A binder for this site on a bacterial DUF6036 domain-containing protein has to fit a surface assembled from helices, strands and loops, where acidic and basic side chains are mixed with aromatic rings and prolines. Covering such a surface displaces water, and the chemical problem is to offer each covered group a suitable partner in return. Every structure and outcome here is computed, with no binding measured.

Target sequence: MRRKVTPQTLRQFMQELASAAQGPGKVYFTGGATAMLLGFRDQTIDIDLKLDPEPPGVFEAIAGLKNQLNVNVELASPADFIPAPPDWRERSRPIATIGGIEFFHYDFALQALAKLERGYVQDLEDVSSFLRGGHVSAAELASRFAQIEHALLRYPAIDPQQFRQKVEAFLAGRQEKGQGHG

Starting binder, a 66-residue minibinder: MKLTTEERKVQAILAQYLKDKHPELYEELKKKKEETGNKRITLEDLKEHLPEDEEVKKIYEKYIKQ

A model of the two together, with the target as the first chain:
């Protein structure tokens, strides 16, 4: 059984990944890993990340690191679930450079939108924390949704009207309540 | 039901596969879903309606295997 990931384990994962890299590349964290690095929670189930460009040797090293650290690692990002405009790389925020690897938080607005589309309680709490922490504004979230909305028709696993309603309800509820737990 | 990251990816991939390779089934399923007020094509919908050809089996094996 895999352990939950802690901040200490995630930091060790980053260091080990950089040691295994045989050249430069970029790693974009998303999901619970981002939330944990920002201090919103002490544990997460998975380390979710995107390699772009992939540091040589890193993909192969991940299987060993999953066993060594007894954690789940998933190659997943918002682009797997929702449209991701090409400027997501420019909007991603640097975390650290270790060896030849640059680590980022994946575009916060897209992370938030992917969470809102899924809409679980933990997802909504994470998006609330992104806004409270100033990592994305309500206006930026609305603007980013408007930017991708036209492409949602190409995504059969998304109901565009339901997604819009989720985004609108979240933004309206934030103005009235200011809390994000369930 | 709460989906794992892998299941969410399979849902997205297979839903697109249904639309691309089985457009008549896709439209039929979409109309059926609209009757419920939920247009999302789910993993359960795909399991019930999508023919299990070699490509579908490969997608499940790649992402859903334990």

Each candidate is made from, and compared with, the working design, meaning the best design up to that point. Edits always refer to the binder.

## Candidate 1: K39M, I41V

Both edits fall in a binder loop, removing the charge of Lys39 and shortening Ile41. The starting design has no reliable placement on the target, so neither residue has a known partner. The candidate comes out behind in the prediction and is also unplaced, leaving no contacts to explain the result. The start remains the working design.

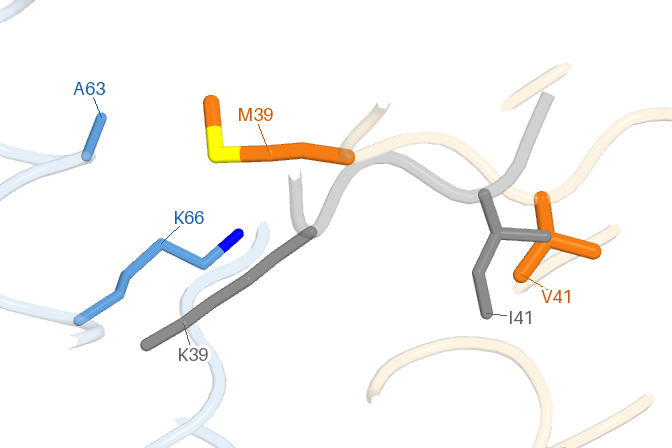
K39M and I41V near target Ala63 and Lys66, with the old binder laid onto the new pose; in all close-ups, old side chains are gray, new ones orange and target residues blue. In every panel, a dashed line is a polar contact in that particular model; only those that persist from model to model count as bonds in the text.

## Candidate 2: A15E

This edit puts an acid in place of the small Ala15 in the binder's first helix, which has no assignable contacts. The result is a poorer predicted binder. Its position on the target stays uncertain, and the edit is dropped.

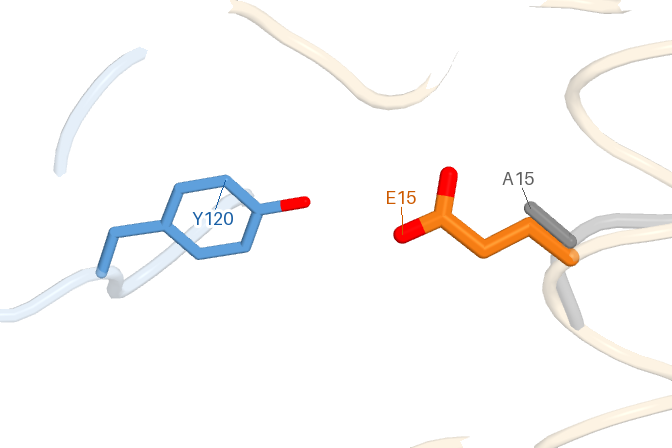
A15E near target Tyr120, with the old binder laid onto the new pose.

## Candidate 3: K39M, I41V, H49N

The loop edits at Lys39 and Ile41 return, joined by a small amide in place of His49 in the third helix. None of the old residues has an established partner. The modelled interface deteriorates, again without a dependable pose, and the start is retained.

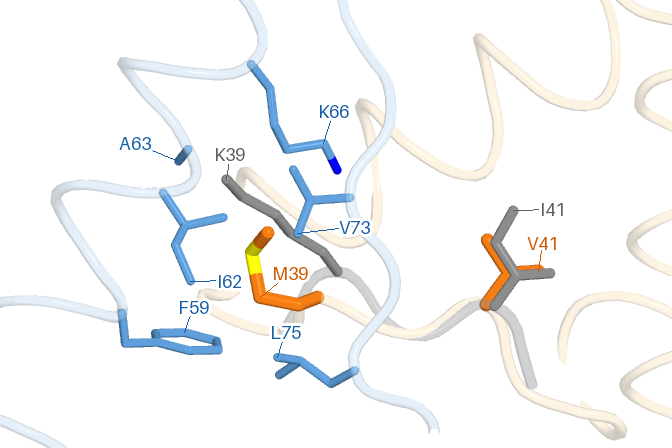
K39M and I41V near target Phe59, Ile62, Val73 and Leu75, with the old binder laid onto the new pose.

## Candidate 4: L3F, E6A, Y26R

Leu3 near the binder's N-terminus becomes aromatic, Glu6 in the first helix loses its charge, and Tyr26 in the second helix trades its ring for a cation. Their earlier contacts are unknown. Together the edits are predicted to destabilize the complex. No convincing pose emerges to show why, and none is kept.

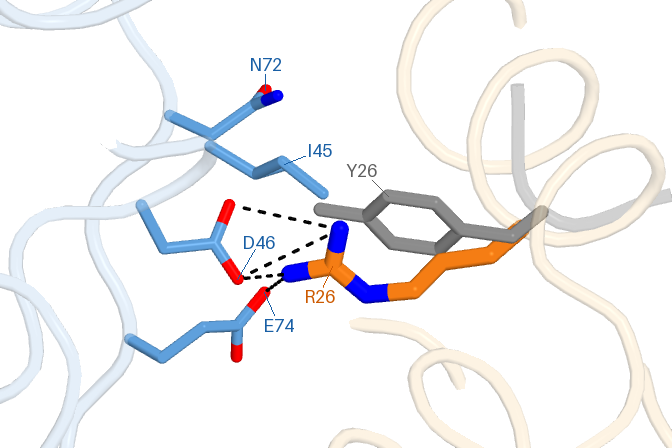
Y26R near target Ile45, Asp46, Asn72 and Glu74, with the old binder laid onto the new pose.

## Candidate 5: K2P, R8T, K39R

Proline stiffens the N-terminal loop at Lys2, threonine replaces Arg8 in the first helix, and Lys39 changes to another cation, all at positions without defined contacts. In the prediction, this candidate falls behind the start. It too lacks a settled position and is set aside.

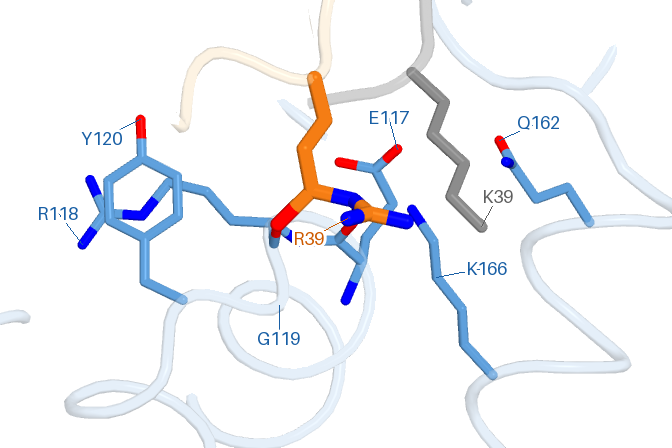
K39R near target Glu117, Arg118, Tyr120 and Gln162, with the old binder laid onto the new pose.

## Candidate 6: L3F, R40F, I41V

Aromatic rings replace the binder's Leu3 and Arg40, and Ile41 is shortened. All are loop residues with no known partners yet. The combination makes a poorer predicted binder. The extra rings bring no reliable docking, so the working design is unchanged.

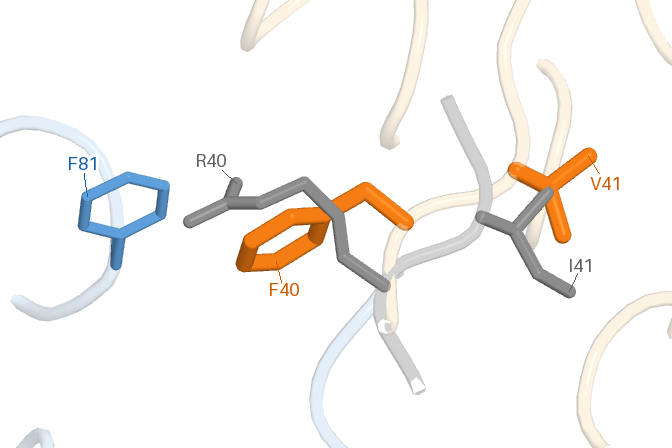
R40F and I41V near target Phe81, with the old binder laid onto the new pose.

## Candidate 7: Q11M, Q16G, K39S

In the first helix, Gln11 becomes nonpolar and Gln16 loses its side chain, while Lys39 in the loop shrinks to serine. No contacts can be assigned to the originals. The modelled interface deteriorates and the edits are discarded. Glycine tends to weaken helices, but with several edits and no trustworthy pose, the cause stays open.

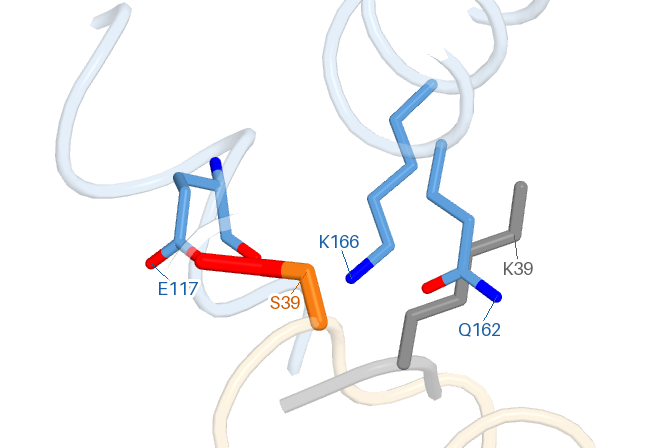
K39S near target Glu117, Gln162 and Lys166, with the old binder laid onto the new pose.

## Candidate 8: Q16I, K19L

Gln16 and Lys19, polar residues about a turn apart in the first helix and without defined partners, both become branched hydrocarbons. The modelled interface improves greatly, and the binder now takes a well-defined position.

Ile16 rests against target Tyr155, and Leu19 against target Arg154 and Pro156. A nonpolar patch plausibly suits these rings and the hydrocarbon stem of the arginine, and removing Lys19 may also relieve repulsion from Arg154. Neither edit is tested alone, so the credit belongs to the pair. This becomes the working design.

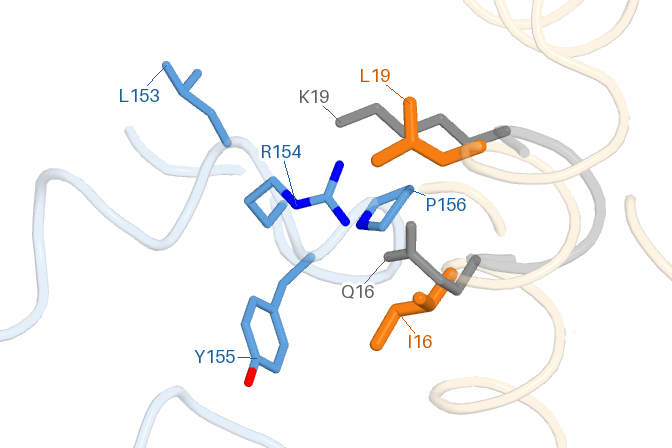
K19L and Q16I beside target Leu153, Arg154, Tyr155 and Pro156.

## Candidate 9: R8I, Q11M

Both edits make the first helix more hydrophobic. Binder Arg8 lies against target Phe81 and Arg118, despite sharing the latter's charge, and Gln11 touches target Ala157. The candidate is a far poorer predicted binder, and the defined pose is lost.

Removing a like charge might seem helpful, but isoleucine lacks arginine's reach and its ability to lay a cation against an aromatic ring. Q11M could also contribute. Neither edit is kept.

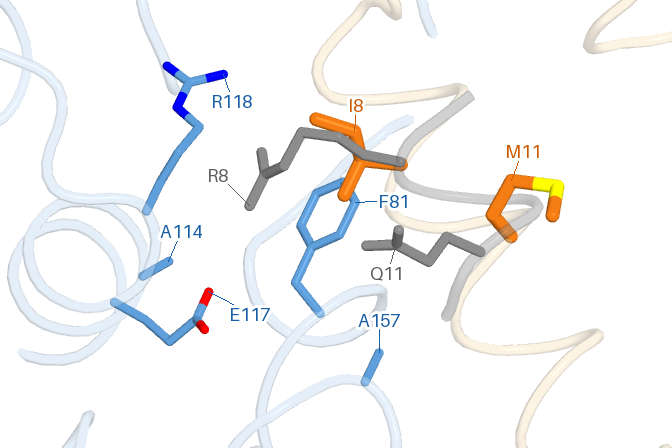
R8I and Q11M near target Phe81, Arg118 and Ala157, with the variant laid onto the earlier design's pose.

## Candidate 10: R8E, L19F, Y26R

The charge of binder Arg8, beside target Phe81 and Arg118, is reversed. Leu19, which touches target Arg154 and Pro156, is enlarged, and Tyr26, also on Pro156, becomes a cation. These edits are predicted to destabilize the complex severely, and no reliable placement survives.

Any attraction between Glu8 and Arg118 is apparently insufficient. Because the Phe81 and Pro156 regions are disturbed together, no single edit can be blamed. The working design stands.

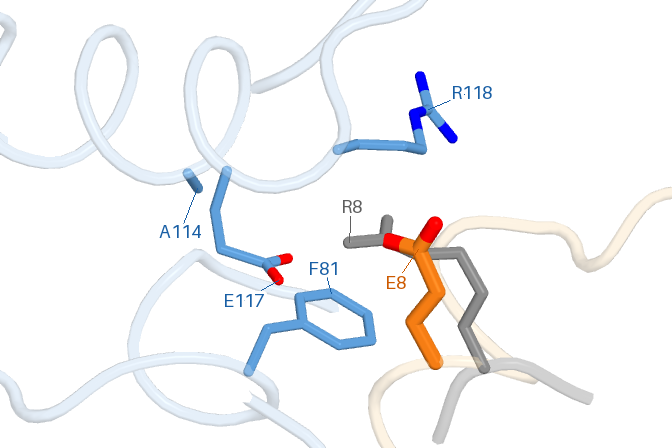
R8E near target Phe81, Glu117 and Arg118, with the variant laid onto the earlier design's pose.

## Candidate 11: D20H, Y26K

Binder Asp20, in the first helix, forms a salt bridge with target Arg154, while Tyr26 covers target Pro156. Replacing them with histidine and lysine puts the candidate far behind in the prediction, with no dependable pose.

Histidine cannot supply the negative charge, and lysine offers no flat face to the proline ring. Either loss could account for the result, and both original residues stay.

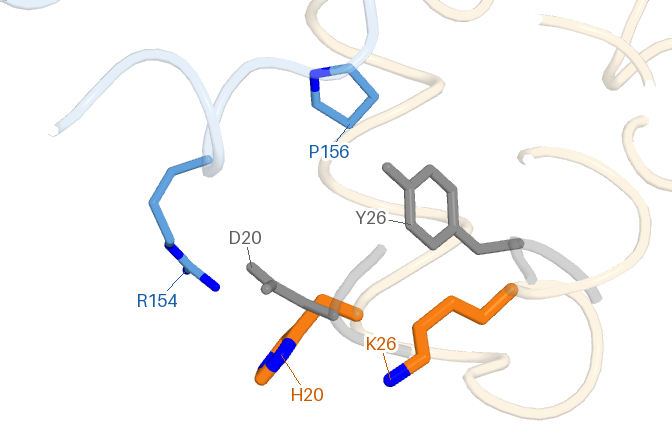
D20H and Y26K near target Arg154 and Pro156, with the variant laid onto the earlier design's pose.

## Candidate 12: E6K

Binder Glu6, early in the first helix, sits against target Glu74 on a strand, placing acid beside acid. Reversing its charge is predicted to stabilize the complex.

Lys6 keeps the packing and forms a salt bridge with Glu74, while neighboring binder Thr5 gains a hydrogen bond to target Asp46. Turning repulsion into attraction is the likely reason, and it seems to outweigh the new proximity to target Lys66. E6K joins the working design.

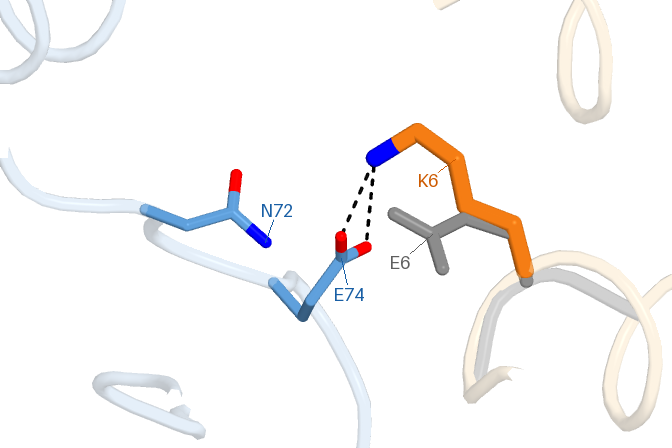
E6K beside target Asn72 and Glu74.

## Candidate 13: I41V

Binder Ile41 lies against target Pro156 and forms a backbone-to-backbone hydrogen bond with it. Trimming it by a methyl group leaves the modelled interface essentially unchanged.

Val41 preserves both interactions. The hydrogen bond needs no particular side chain, and the extra methyl probably adds little to the packing. The working design keeps Ile41.

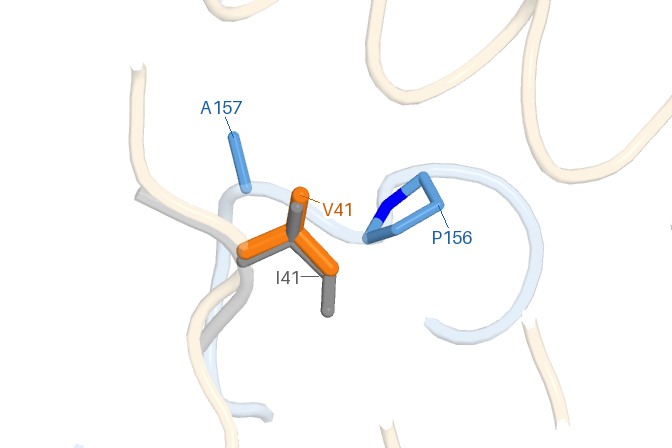
I41V beside target Pro156 and Ala157.

## Candidate 14: Y26F, K30M, K39M

Binder Tyr26, on target Pro156, loses its hydroxyl. Methionine replaces both Lys30, which has no persistent target contact in the second helix, and Lys39, which touches target Asp159 and hydrogen-bonds to it through the backbone. The candidate comes out ahead in the prediction.

Phe26 still covers Pro156, Met30 stays clear of the target, and Met39 keeps the interactions with Asp159, so the contacts do not explain the gain. They do suggest that neither the hydroxyl at 26 nor the charge at 39 is needed. All three edits enter the working design, with none individually credited.

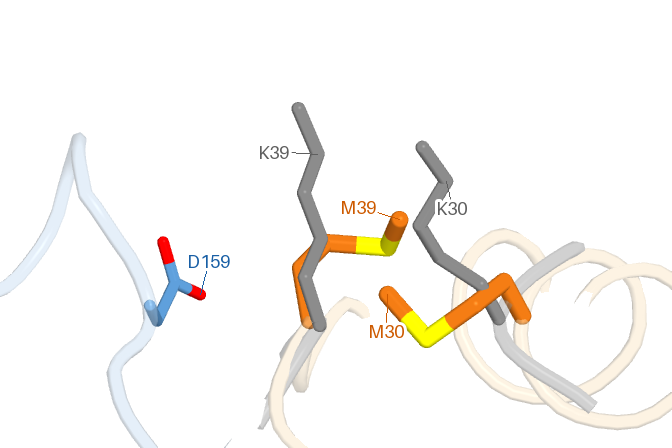
K39M and K30M, shown with target Asp159.

## Candidate 15: R8F, I16V, F26R

A ring replaces binder Arg8 beside target Phe81 and Arg118. Ile16, which now only grazes target Arg154 and Pro156, is shortened, and Phe26 on Pro156 becomes arginine. The modelled interface deteriorates sharply.

Phe8 retains the old partners and Val16 touches Pro156, but Arg26 finds no lasting contact. Binder Gln11 leaves target Ala157, and Leu19 and Asp20 both lose Arg154, salt bridge included. New contacts from binder Leu3, Lys9 and Asn38 to target Tyr120, Asp80 and Gln162, respectively, do not compensate. The pattern suggests that the binder has shifted away from Arg154, though the responsible edit is unknown. None is carried forward.

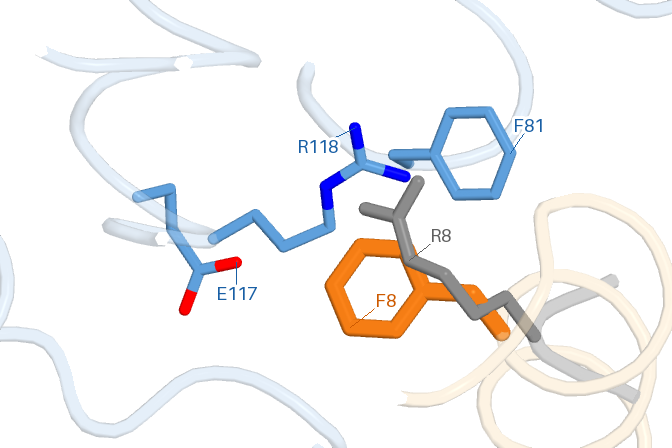
R8F beside target Phe81, Glu117 and Arg118.

## Candidate 16: R8A

Here binder Arg8 is edited alone, removing the side chain that lies against target Phe81 and Arg118. The result is a much poorer predicted binder, without a reliable pose.

Alanine suits helices, so the likelier cause is the lost contact, which apparently outweighs any repulsion from Arg118. Since the candidate with Phe8 stays docked while those with Ala8, Ile8 or Glu8 do not, a large side chain with a flat end may help hold the pose. Arg8 stays.

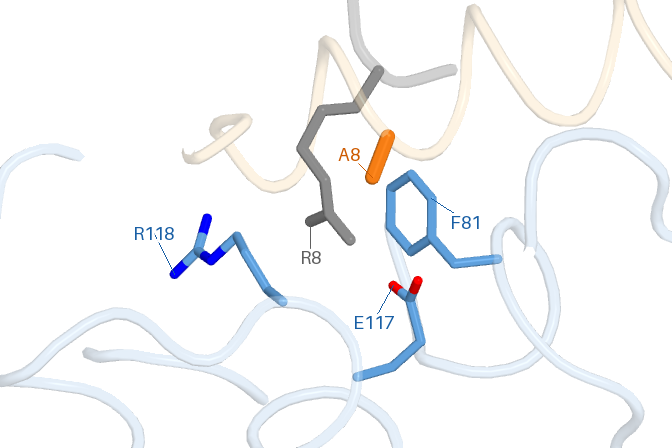
R8A near target Phe81, Glu117 and Arg118, with the variant laid onto the earlier design's pose.

## What the target wants

The best design is candidate 14, which carries E6K, Q16I, K19L, Y26F, K30M and K39M. It is a far better predicted binder than the start and has a confidently modelled interface.

Final binder: MKLTTKERKVQAILAIYLLDKHPELFEELMKKKEETGNMRITLEDLKEHLPEDEEVKKIYEKYIKQ

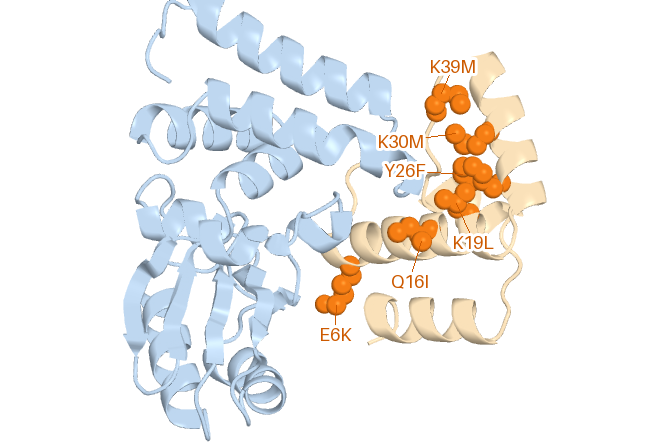
The whole final complex, with the target pale blue, the binder pale orange and the side chains that differ from the start as orange spheres.

The predictions favor a nonpolar cover for the target's Pro156 and Ala157. Around Pro156 the binder supplies a small Ala15, an aliphatic Leu19, an aromatic ring at 26, and isoleucine or valine at 41, while Gln11 touches Ala157. Ile16 arrives with Leu19 in the decisive gain, although its own contact ends up marginal. The binder loop at 39 to 41 adds hydrogen bonds along target residues 156 to 159, each involving backbone atoms.

Beyond that patch, the predictions favor an acid at binder position 20 for target Arg154, a cation at 6 for target Glu74, and arginine at 8 against target Phe81 and Arg118. Binder Lys9 supports this end by touching Asp80 and Phe81 and hydrogen-bonding to the backbone of Leu75, while binder Lys2 and Thr5 rest on Tyr120 and Glu74.

The clearest things to avoid, each shown by a single edit, are an acid facing Glu74 and cutting Arg8 back to alanine. Every candidate with a cation at 26 also fares worse in the prediction, as does the one that replaces Asp20, though these edits always come with others.